The target was Fe2+ transport system protein A from the Bacteroidota/Chlorobiota group.

Target sequence: MNLSELAIGESATISAFTDQEMSVKLMEMGCLPGESVKLEQVAPLGDPIAITVAGYKLSLRKSEAATVLLTK

Starting nanobody, numbered sequentially along the chain: QVQLVESGGGVVQPGRSLRLSCAASGFTIDDYRMGWYRQAPGKQRELVASIVGSRGFTNYADSVKGRFTISRDNSKNTMYLQMNSLKPEDTAVYYCARIKENLLDDDEDNFYWGQGTQVTVSS

A model of the two together, with the target as the first chain:
């Protein structure tokens, strides 16, 4: 499963990335393999989403979130 | 309202150290990505170091790795930049910044900026 598929209030652990360039940006923002993420909010139009990661809220486009693979 | 006030700049000889401070108000500093940027005369503003989240995840420009350390004191709502082994190429105006929204896209228009503090490294 990937981060764009998470339900509001659901948590999971980052396992891998499918896009090398995006992974550099994500890891610079604290989205590392082994980090816990929680989906907090989805905007009214379904995009962007807001997650908690590394102790802060990060907003992502669904296309960006889709590159983040999760394990529960 | 968001305010960022830099201090600690000055004129120093090469090899010396300075510590910059950024006093923040209007928000809690560990809720947002924050950073130090610098702009030398005739050059574009560039990232020096950033810190994000309550766990304090940091990034550094290659040119300052091993010499500069970003940190913060949440009880004072203040971010710092410890600059060691200063070189003439570190001469610039240093700006404290907070991203307006925690996003992957970090265009300069998406930041709140301080007024800047001058750092001059010259013999």
């Amino acid at each position: 499963m990937n981060l764009s598929e998470l339900a509001i209030g659901e948590s999971a652990t980052i396992s891998a990335f499918t896009d090398q360039e995006m992974s550099v940006k994500l890891m610079e923002m604290g989205c590392l393999p082994g980090e816990s993420v929680k989906l907090e909010q989805v905007a009214p139009l379904g995009d962007p989403i807001a997650i908690t990661v590394a102790g802060y809220k990060l907003s992502l486009r669904k296309s960006e979130a889709a590159t983040v693979l999760l394990t529960k | 309202q968001v305010q960022l006030v830099e201090s600690g700049g000055g004129v120093v000889q090469p090899g010396r150290s300075l510590r910059l401070s950024c006093a923040a108000s209007g928000f809690t500093i560990d809720d947002y990505r924050m950073g130090w940027y610098r702009q030398a005369p005739g050059k574009q503003r560039e990232l020096v170091a950033s810190i994000v989240g309550s766990r304090g995840f940091t990034n550094y420009a290659d040119s300052v790795k091993g010499r500069f350390t970003i940190s913060r004191d949440n009880s004072k709502n203040t971010m710092y930049l410890q600059m060691n082994s200063l070189k003439p190429e570190d001469t610039a105006v240093y700006y404290c910044a907070r991203i307006k929204e925690n996003l992957l896209d970090d265009d300069e228009d998406n930041f709140y900026w301080g007024q800047g503090t001058q750092v001059t490294v010259s013999s």

Every structure and every effect on binding described here was predicted by computation rather than measured.

## Design 1: positions 33 and 57

With R to K at position 33 in CDR1 and F to M at position 57 in CDR2, computed binding went down sharply. In the starting binder, R33 had rested against target M29, and F57 against target M27, E28, G30 and L32. The variant could not be placed reliably, and neither edit could be blamed individually.

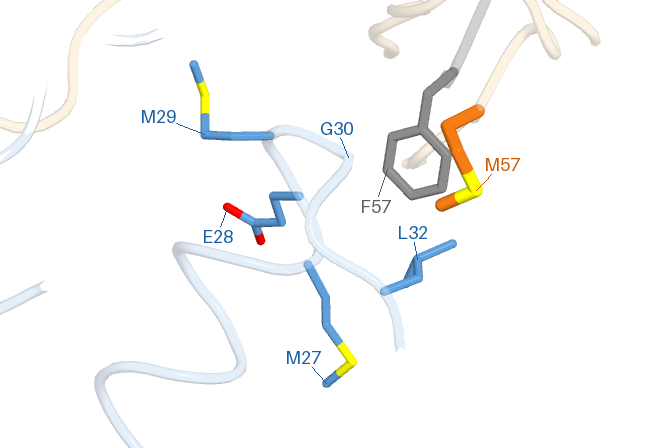
F to M at position 57, with the old side chain gray, the new one orange and target M27 to G30 and L32 blue. Each close-up shows one of several predicted models, with close polar atoms joined by dashes; only those that persist from model to model count as bonds in the text.

## Design 2: position 57

On its own, F to H at position 57 was expected to reduce affinity greatly. No dependable binding geometry emerged, but the smaller, more polar ring may have replaced too little of the phenylalanine's packing in this background.

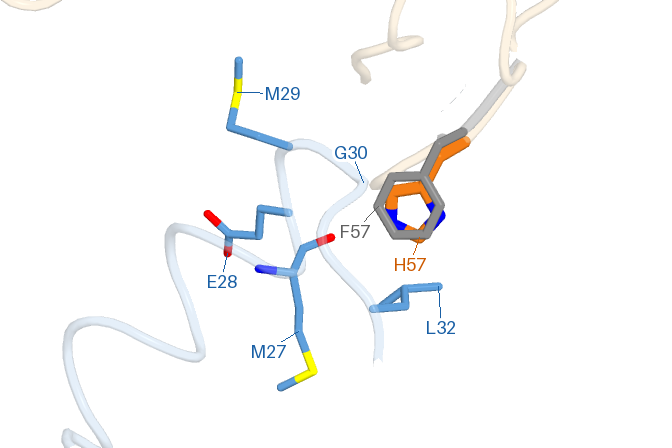
F to H at position 57, overlaid on the earlier pose beside target M27 to G30 and L32.

## Design 3: positions 102 and 104

Two CDR3 edits, N to W at position 102 and L to F at position 104, lowered predicted affinity. Binder N102 had hydrogen-bonded to the backbone of target K57 and S59, while binder L104 lay against target L26, M29, L60 and E64. Bulky rings may have crowded these sites, although the new arrangement was uncertain.

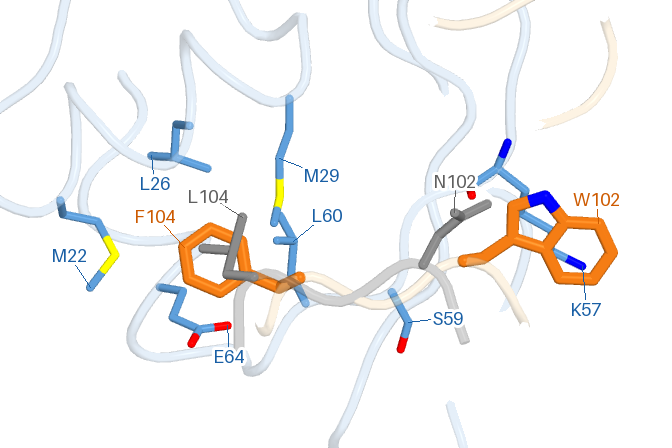
N to W at position 102 and L to F at position 104, near target L26, M29, K57, S59 and L60.

## Design 4: position 54

Changing S to L at position 54 left computed binding essentially unchanged. The leucine kept the serine's main-chain hydrogen bond to target A54 and added contact with target G55. A bond between backbones needs no particular side chain, which may explain the tolerance. The edit was not retained.

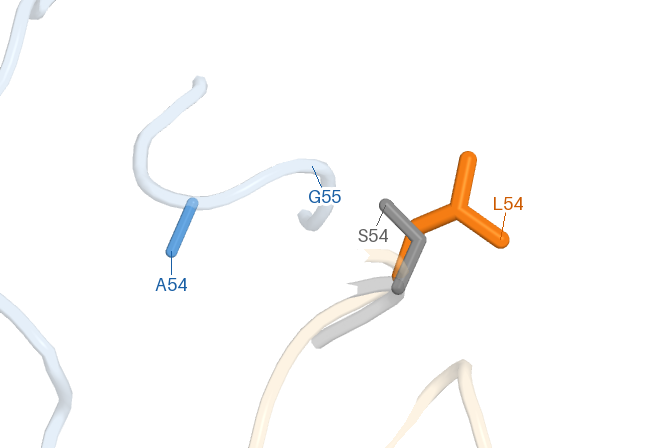
S to L at position 54, beside target A54 and G55.

## Design 5: positions 55 and 57

The design carrying R to K at position 55 and F to I at position 57 was expected to be a much weaker binder. Binder R55 had formed a salt bridge with target E35 and touched target A54. Altering it along with the nearby aromatic ring may have loosened CDR2, but no trustworthy pose was available to confirm this.

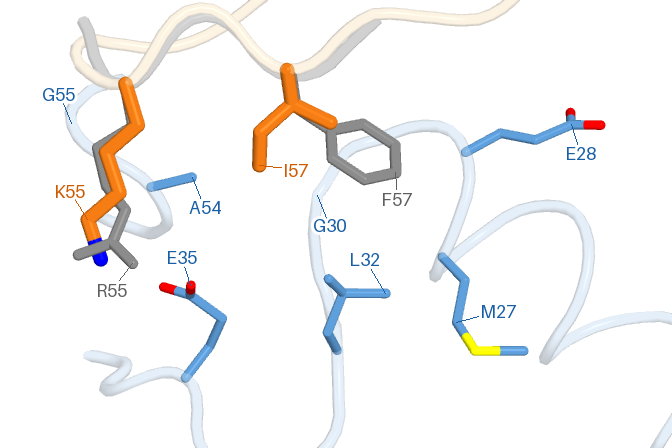
R to K at position 55 and F to I at position 57, overlaid on the earlier pose near target L32, E35 and A54.

## Design 6: positions 33 and 57

Combining R to F at position 33 with F to H at position 57 gave far higher predicted affinity, and this became the working design. Like the arginine before it, binder F33 contacted target M29. Binder H57 kept target G30 and L32, gave up M27 and E28, and hydrogen-bonded to E35. Binder R55 gained packing against target E35 and a backbone bond with target A54.

Because histidine alone had fared badly in design 2, the difference lay with F33, at least alongside H57. An uncharged aromatic ring plausibly suited the hydrophobic methionine better than arginine did.

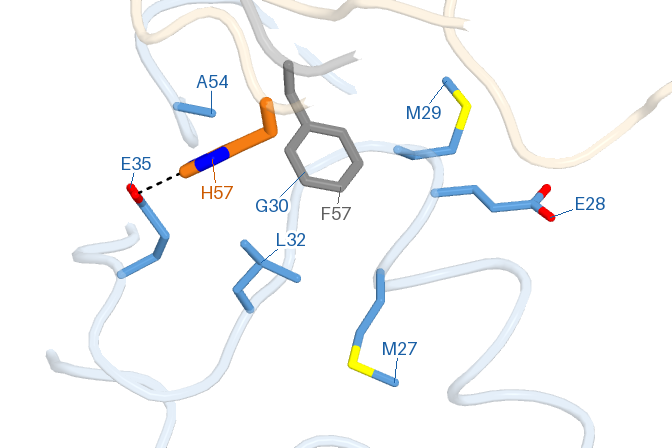
F to H at position 57, with target residues including G30, L32 and E35.

## Design 7: positions 52 and 55

Computed binding fell steeply after V to I at position 52 and R to F at position 55. Binder V52 had sat against target M29 and Y56, where a larger residue may not fit, and phenylalanine could not reproduce the salt bridge to target E35. Without a reliable model of the complex, either explanation remained possible.

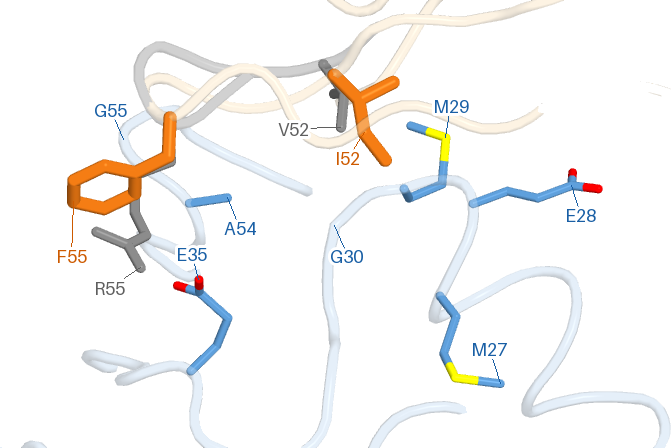
V to I at position 52 and R to F at position 55, overlaid on the earlier pose near target M29, E35 and A54.

## Design 8: position 53

A single edit, G to A at position 53, made predicted affinity much lower. The glycine had only grazed target A54, G55 and Y56, and the variant's placement was unresolved. Lost contacts hardly explained the result; the loop may have needed glycine's backbone freedom, or lacked room for a methyl group.

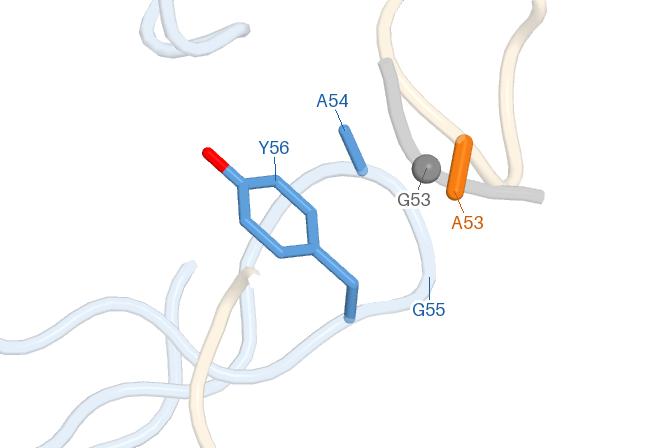
G to A at position 53, overlaid on the earlier pose beside target A54, G55 and Y56.

## Design 9: position 99

In CDR3, I to K at position 99 was expected to enhance affinity, and it entered the working design. The isoleucine had scarcely reached target M29, whereas the lysine packed against it, perhaps through its long, flexible hydrocarbon stem. The gain came even though binder D106 now lay near target E28, another negative charge.

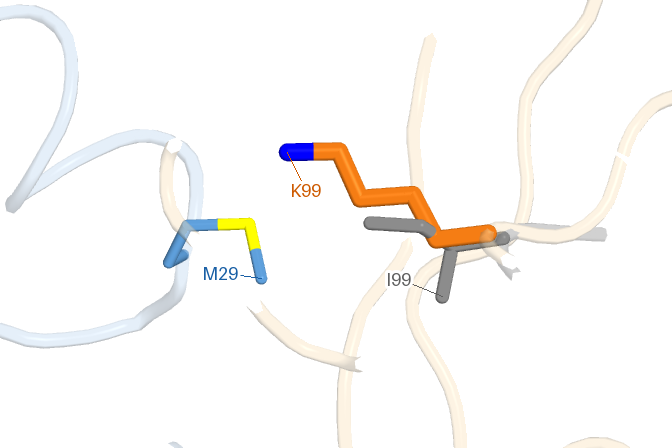
I to K at position 99, beside target M29.

## Design 10: positions 52 and 99

Together, V to Y at position 52 and K to F at position 99 sent computed binding far down. Both original residues had touched target M29, as did binder F33. Two more rings may have overfilled that space, though the variant yielded no convincing pose.

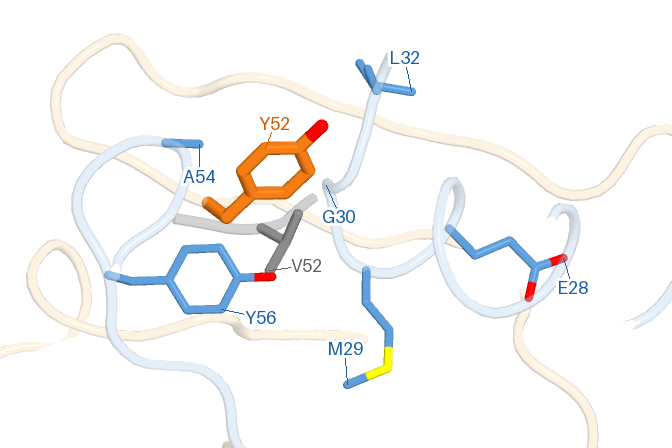
V to Y at position 52, with target residues including M29 and Y56.

## Design 11: positions 54 and 103

With S to G at position 54 and L to T at position 103, the nanobody was expected to be a stronger binder, and both edits were carried forward. Binder S54 had by then been hydrogen-bonding to target A54 and G55; with glycine, both bonds ran from backbone to backbone. Binder T103 only brushed target M29, L58 and S59, giving up the leucine's packing on S59.

Binder H57 and N102 also lost packing against target E35 and L58, respectively. Glycine may have eased the backbone pairing, but neither edit was tested alone.

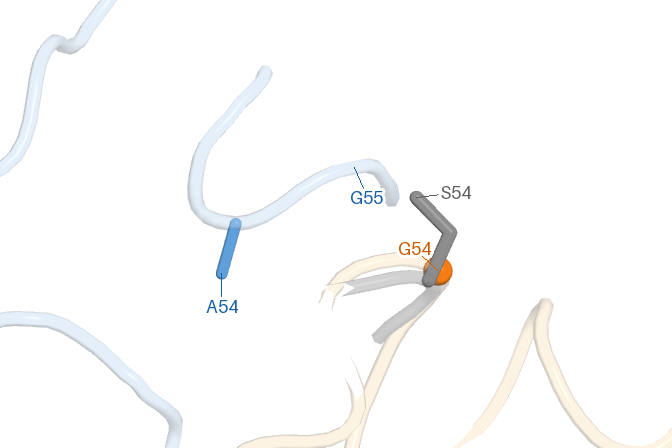
S to G at position 54, beside target A54 and G55.

## Design 12: positions 102 and 103

Predicted affinity was far lower with N to T at position 102 and T to L at position 103. Binder T102 preserved the asparagine's contacts with target Y56, K57 and S59 and added L58, while the restored leucine again met target S59. These contacts did not account for the loss.

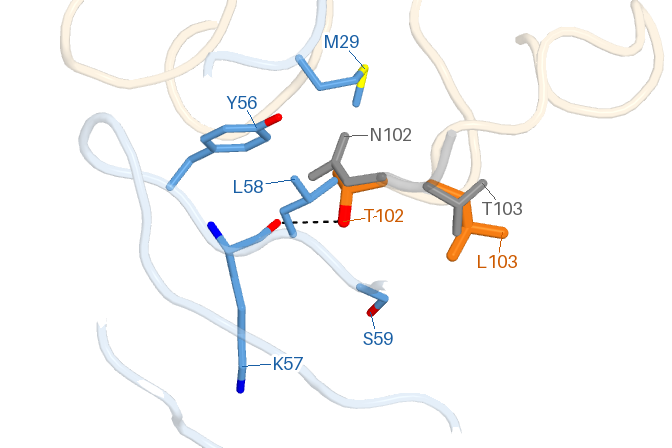
N to T at position 102 and T to L at position 103, near target M29 and Y56 to S59.

## Design 13: positions 55 and 57

The pairing of R to K at position 55 with H to I at position 57 left predicted affinity about level and was not adopted. Lysine maintained the salt bridge to target E35 and the backbone bond to target A54, and isoleucine covered target G30 and L32 as histidine had. The same residues had fared very poorly in design 5, suggesting that the intervening edits had made these positions more forgiving.

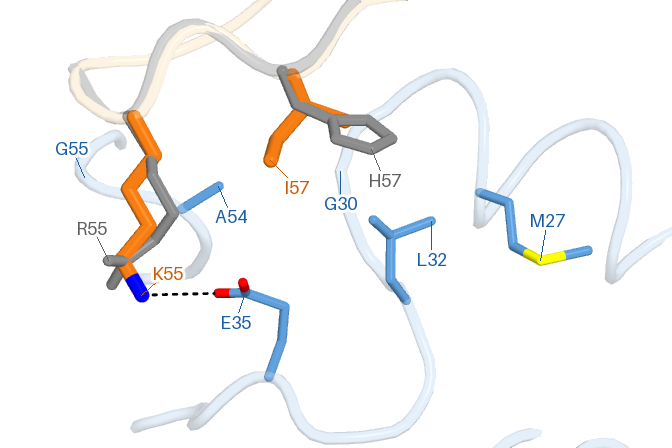
R to K at position 55 and H to I at position 57, near target G30, L32, E35 and A54.

## Design 14: positions 31 and 104

The edits D to T at position 31 and L to D at position 104 were expected to reduce affinity. Either residue at binder position 31 only skimmed target Y56. Binder L104 had nestled among target K25, L26, M29, L60 and E64, but aspartate packed only against K25 and brought its charge close to acidic E64.

Binder V52 also lost its contacts. The forfeited hydrophobic packing probably outweighed a new salt bridge between binder D106 and target K25.

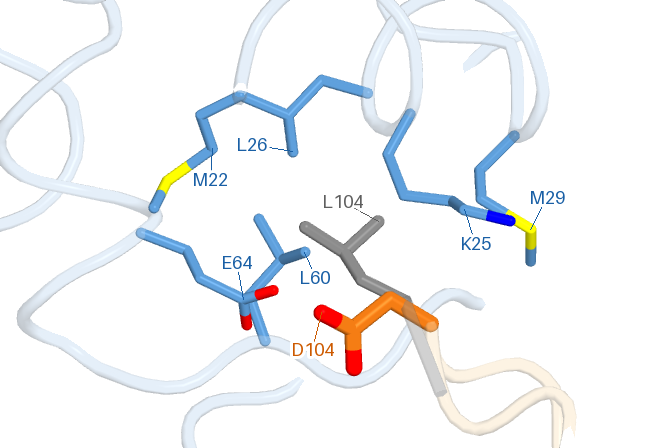
L to D at position 104, among target M22, K25, L26, M29, L60 and E64.

## Design 15: positions 99 and 104

When K to S at position 99 accompanied L to D at position 104, computed binding dropped markedly. No credible complex was obtained. Both replaced side chains had leaned on target M29, so short polar substitutes likely stripped away part of its cover.

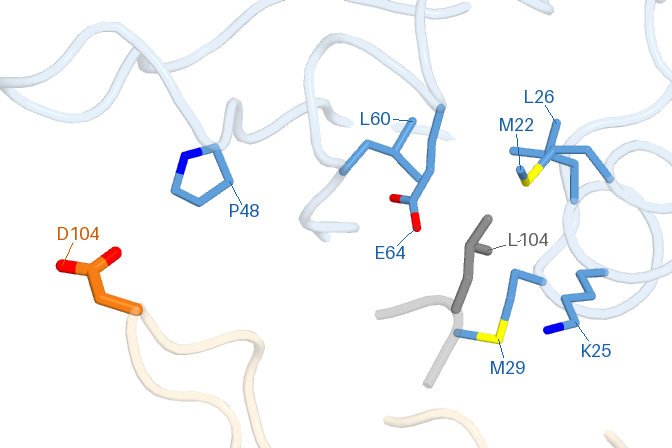
L to D at position 104, overlaid on the earlier pose near target K25, L26, M29, L60 and E64.

## Design 16: positions 103 and 106

A weaker binder was expected from T to Q at position 103 with D to L at position 106. The glutamine stayed as peripheral as the threonine, and the leucine removed the like-charge pairing with target E28 but found no stable partner. The contacts offered no clear reason for the decline.

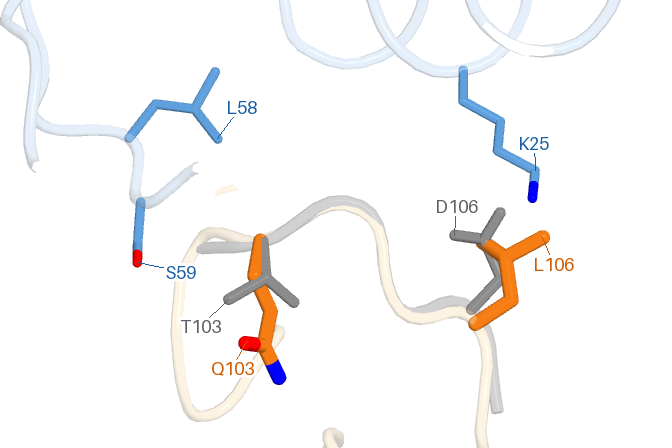
T to Q at position 103 and D to L at position 106, with target K25, L58 and S59.

## Design 17: positions 30 and 57

Computed binding held roughly steady with D to I at position 30 and H to W at position 57, so the working design stood. Binder position 30 remained at the fringe, near target G55 and Y56. Tryptophan kept the contacts with target G30 and L32 and added packing and a hydrogen bond to target E35, without evident benefit.

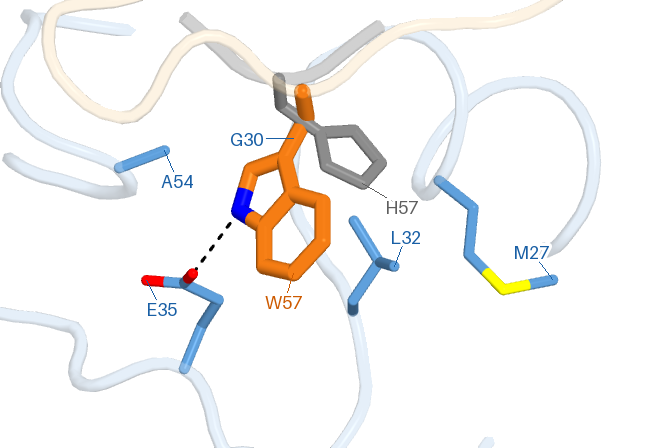
H to W at position 57, near target M27, G30, L32, E35 and A54.

## Design 18: position 30

Predicted affinity was little changed by D to L at position 30, which was not kept. Both residues made only glancing contact with target G55 and Y56, probably too little for their chemistry to matter.

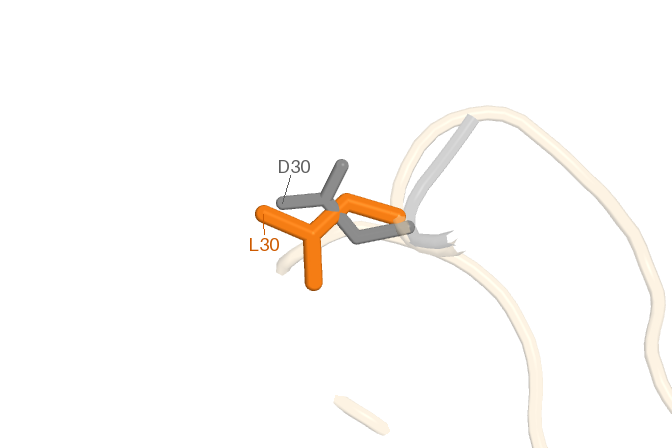
D to L at position 30, with no target residue close enough to be drawn.

## What the predictions favored

Design 11 was the best of the series, with far higher predicted affinity than the starting nanobody, from which it differed by F33, G54, H57, K99 and T103.

Final sequence: QVQLVESGGGVVQPGRSLRLSCAASGFTIDDYFMGWYRQAPGKQRELVASIVGGRGHTNYADSVKGRFTISRDNSKNTMYLQMNSLKPEDTAVYYCARKKENTLDDDEDNFYWGQGTQVTVSS

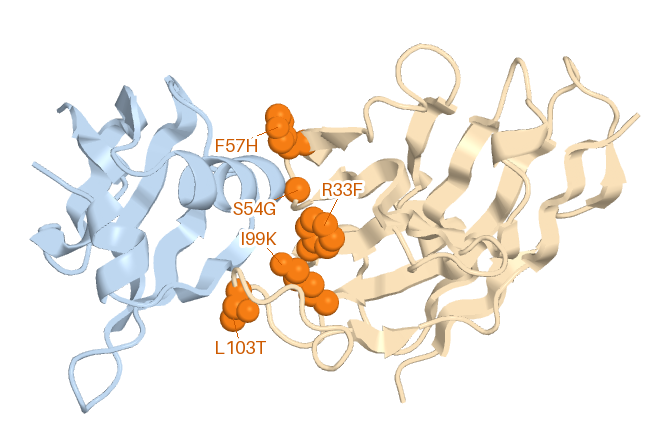
The final complex, with the target pale blue, the binder pale orange and side chains that differ from the start as orange spheres.

The predictions favored a binder that surrounded target M29 with nonpolar surface: an aromatic ring at position 33, a compact valine at 52, the long stem of lysine at 99 and a leucine at 104 that also reached target L26 and L60. They also favored backbone pairing, with glycines at binder positions 53 and 54 beside target A54 and G55, and binder N102 along the target strand from Y56 to S59.

A positive side chain at binder position 55 suited target E35. Binder position 57 covered target G30 and L32, and accepted histidine, isoleucine or tryptophan once the other retained edits were present, while position 30 mattered little. The predictions argued against alanine at binder position 53 and, on the evidence of paired edits only, against enlarging 52, removing the charge at 55, replacing K99 or N102, and placing an acid or an aromatic ring at 104.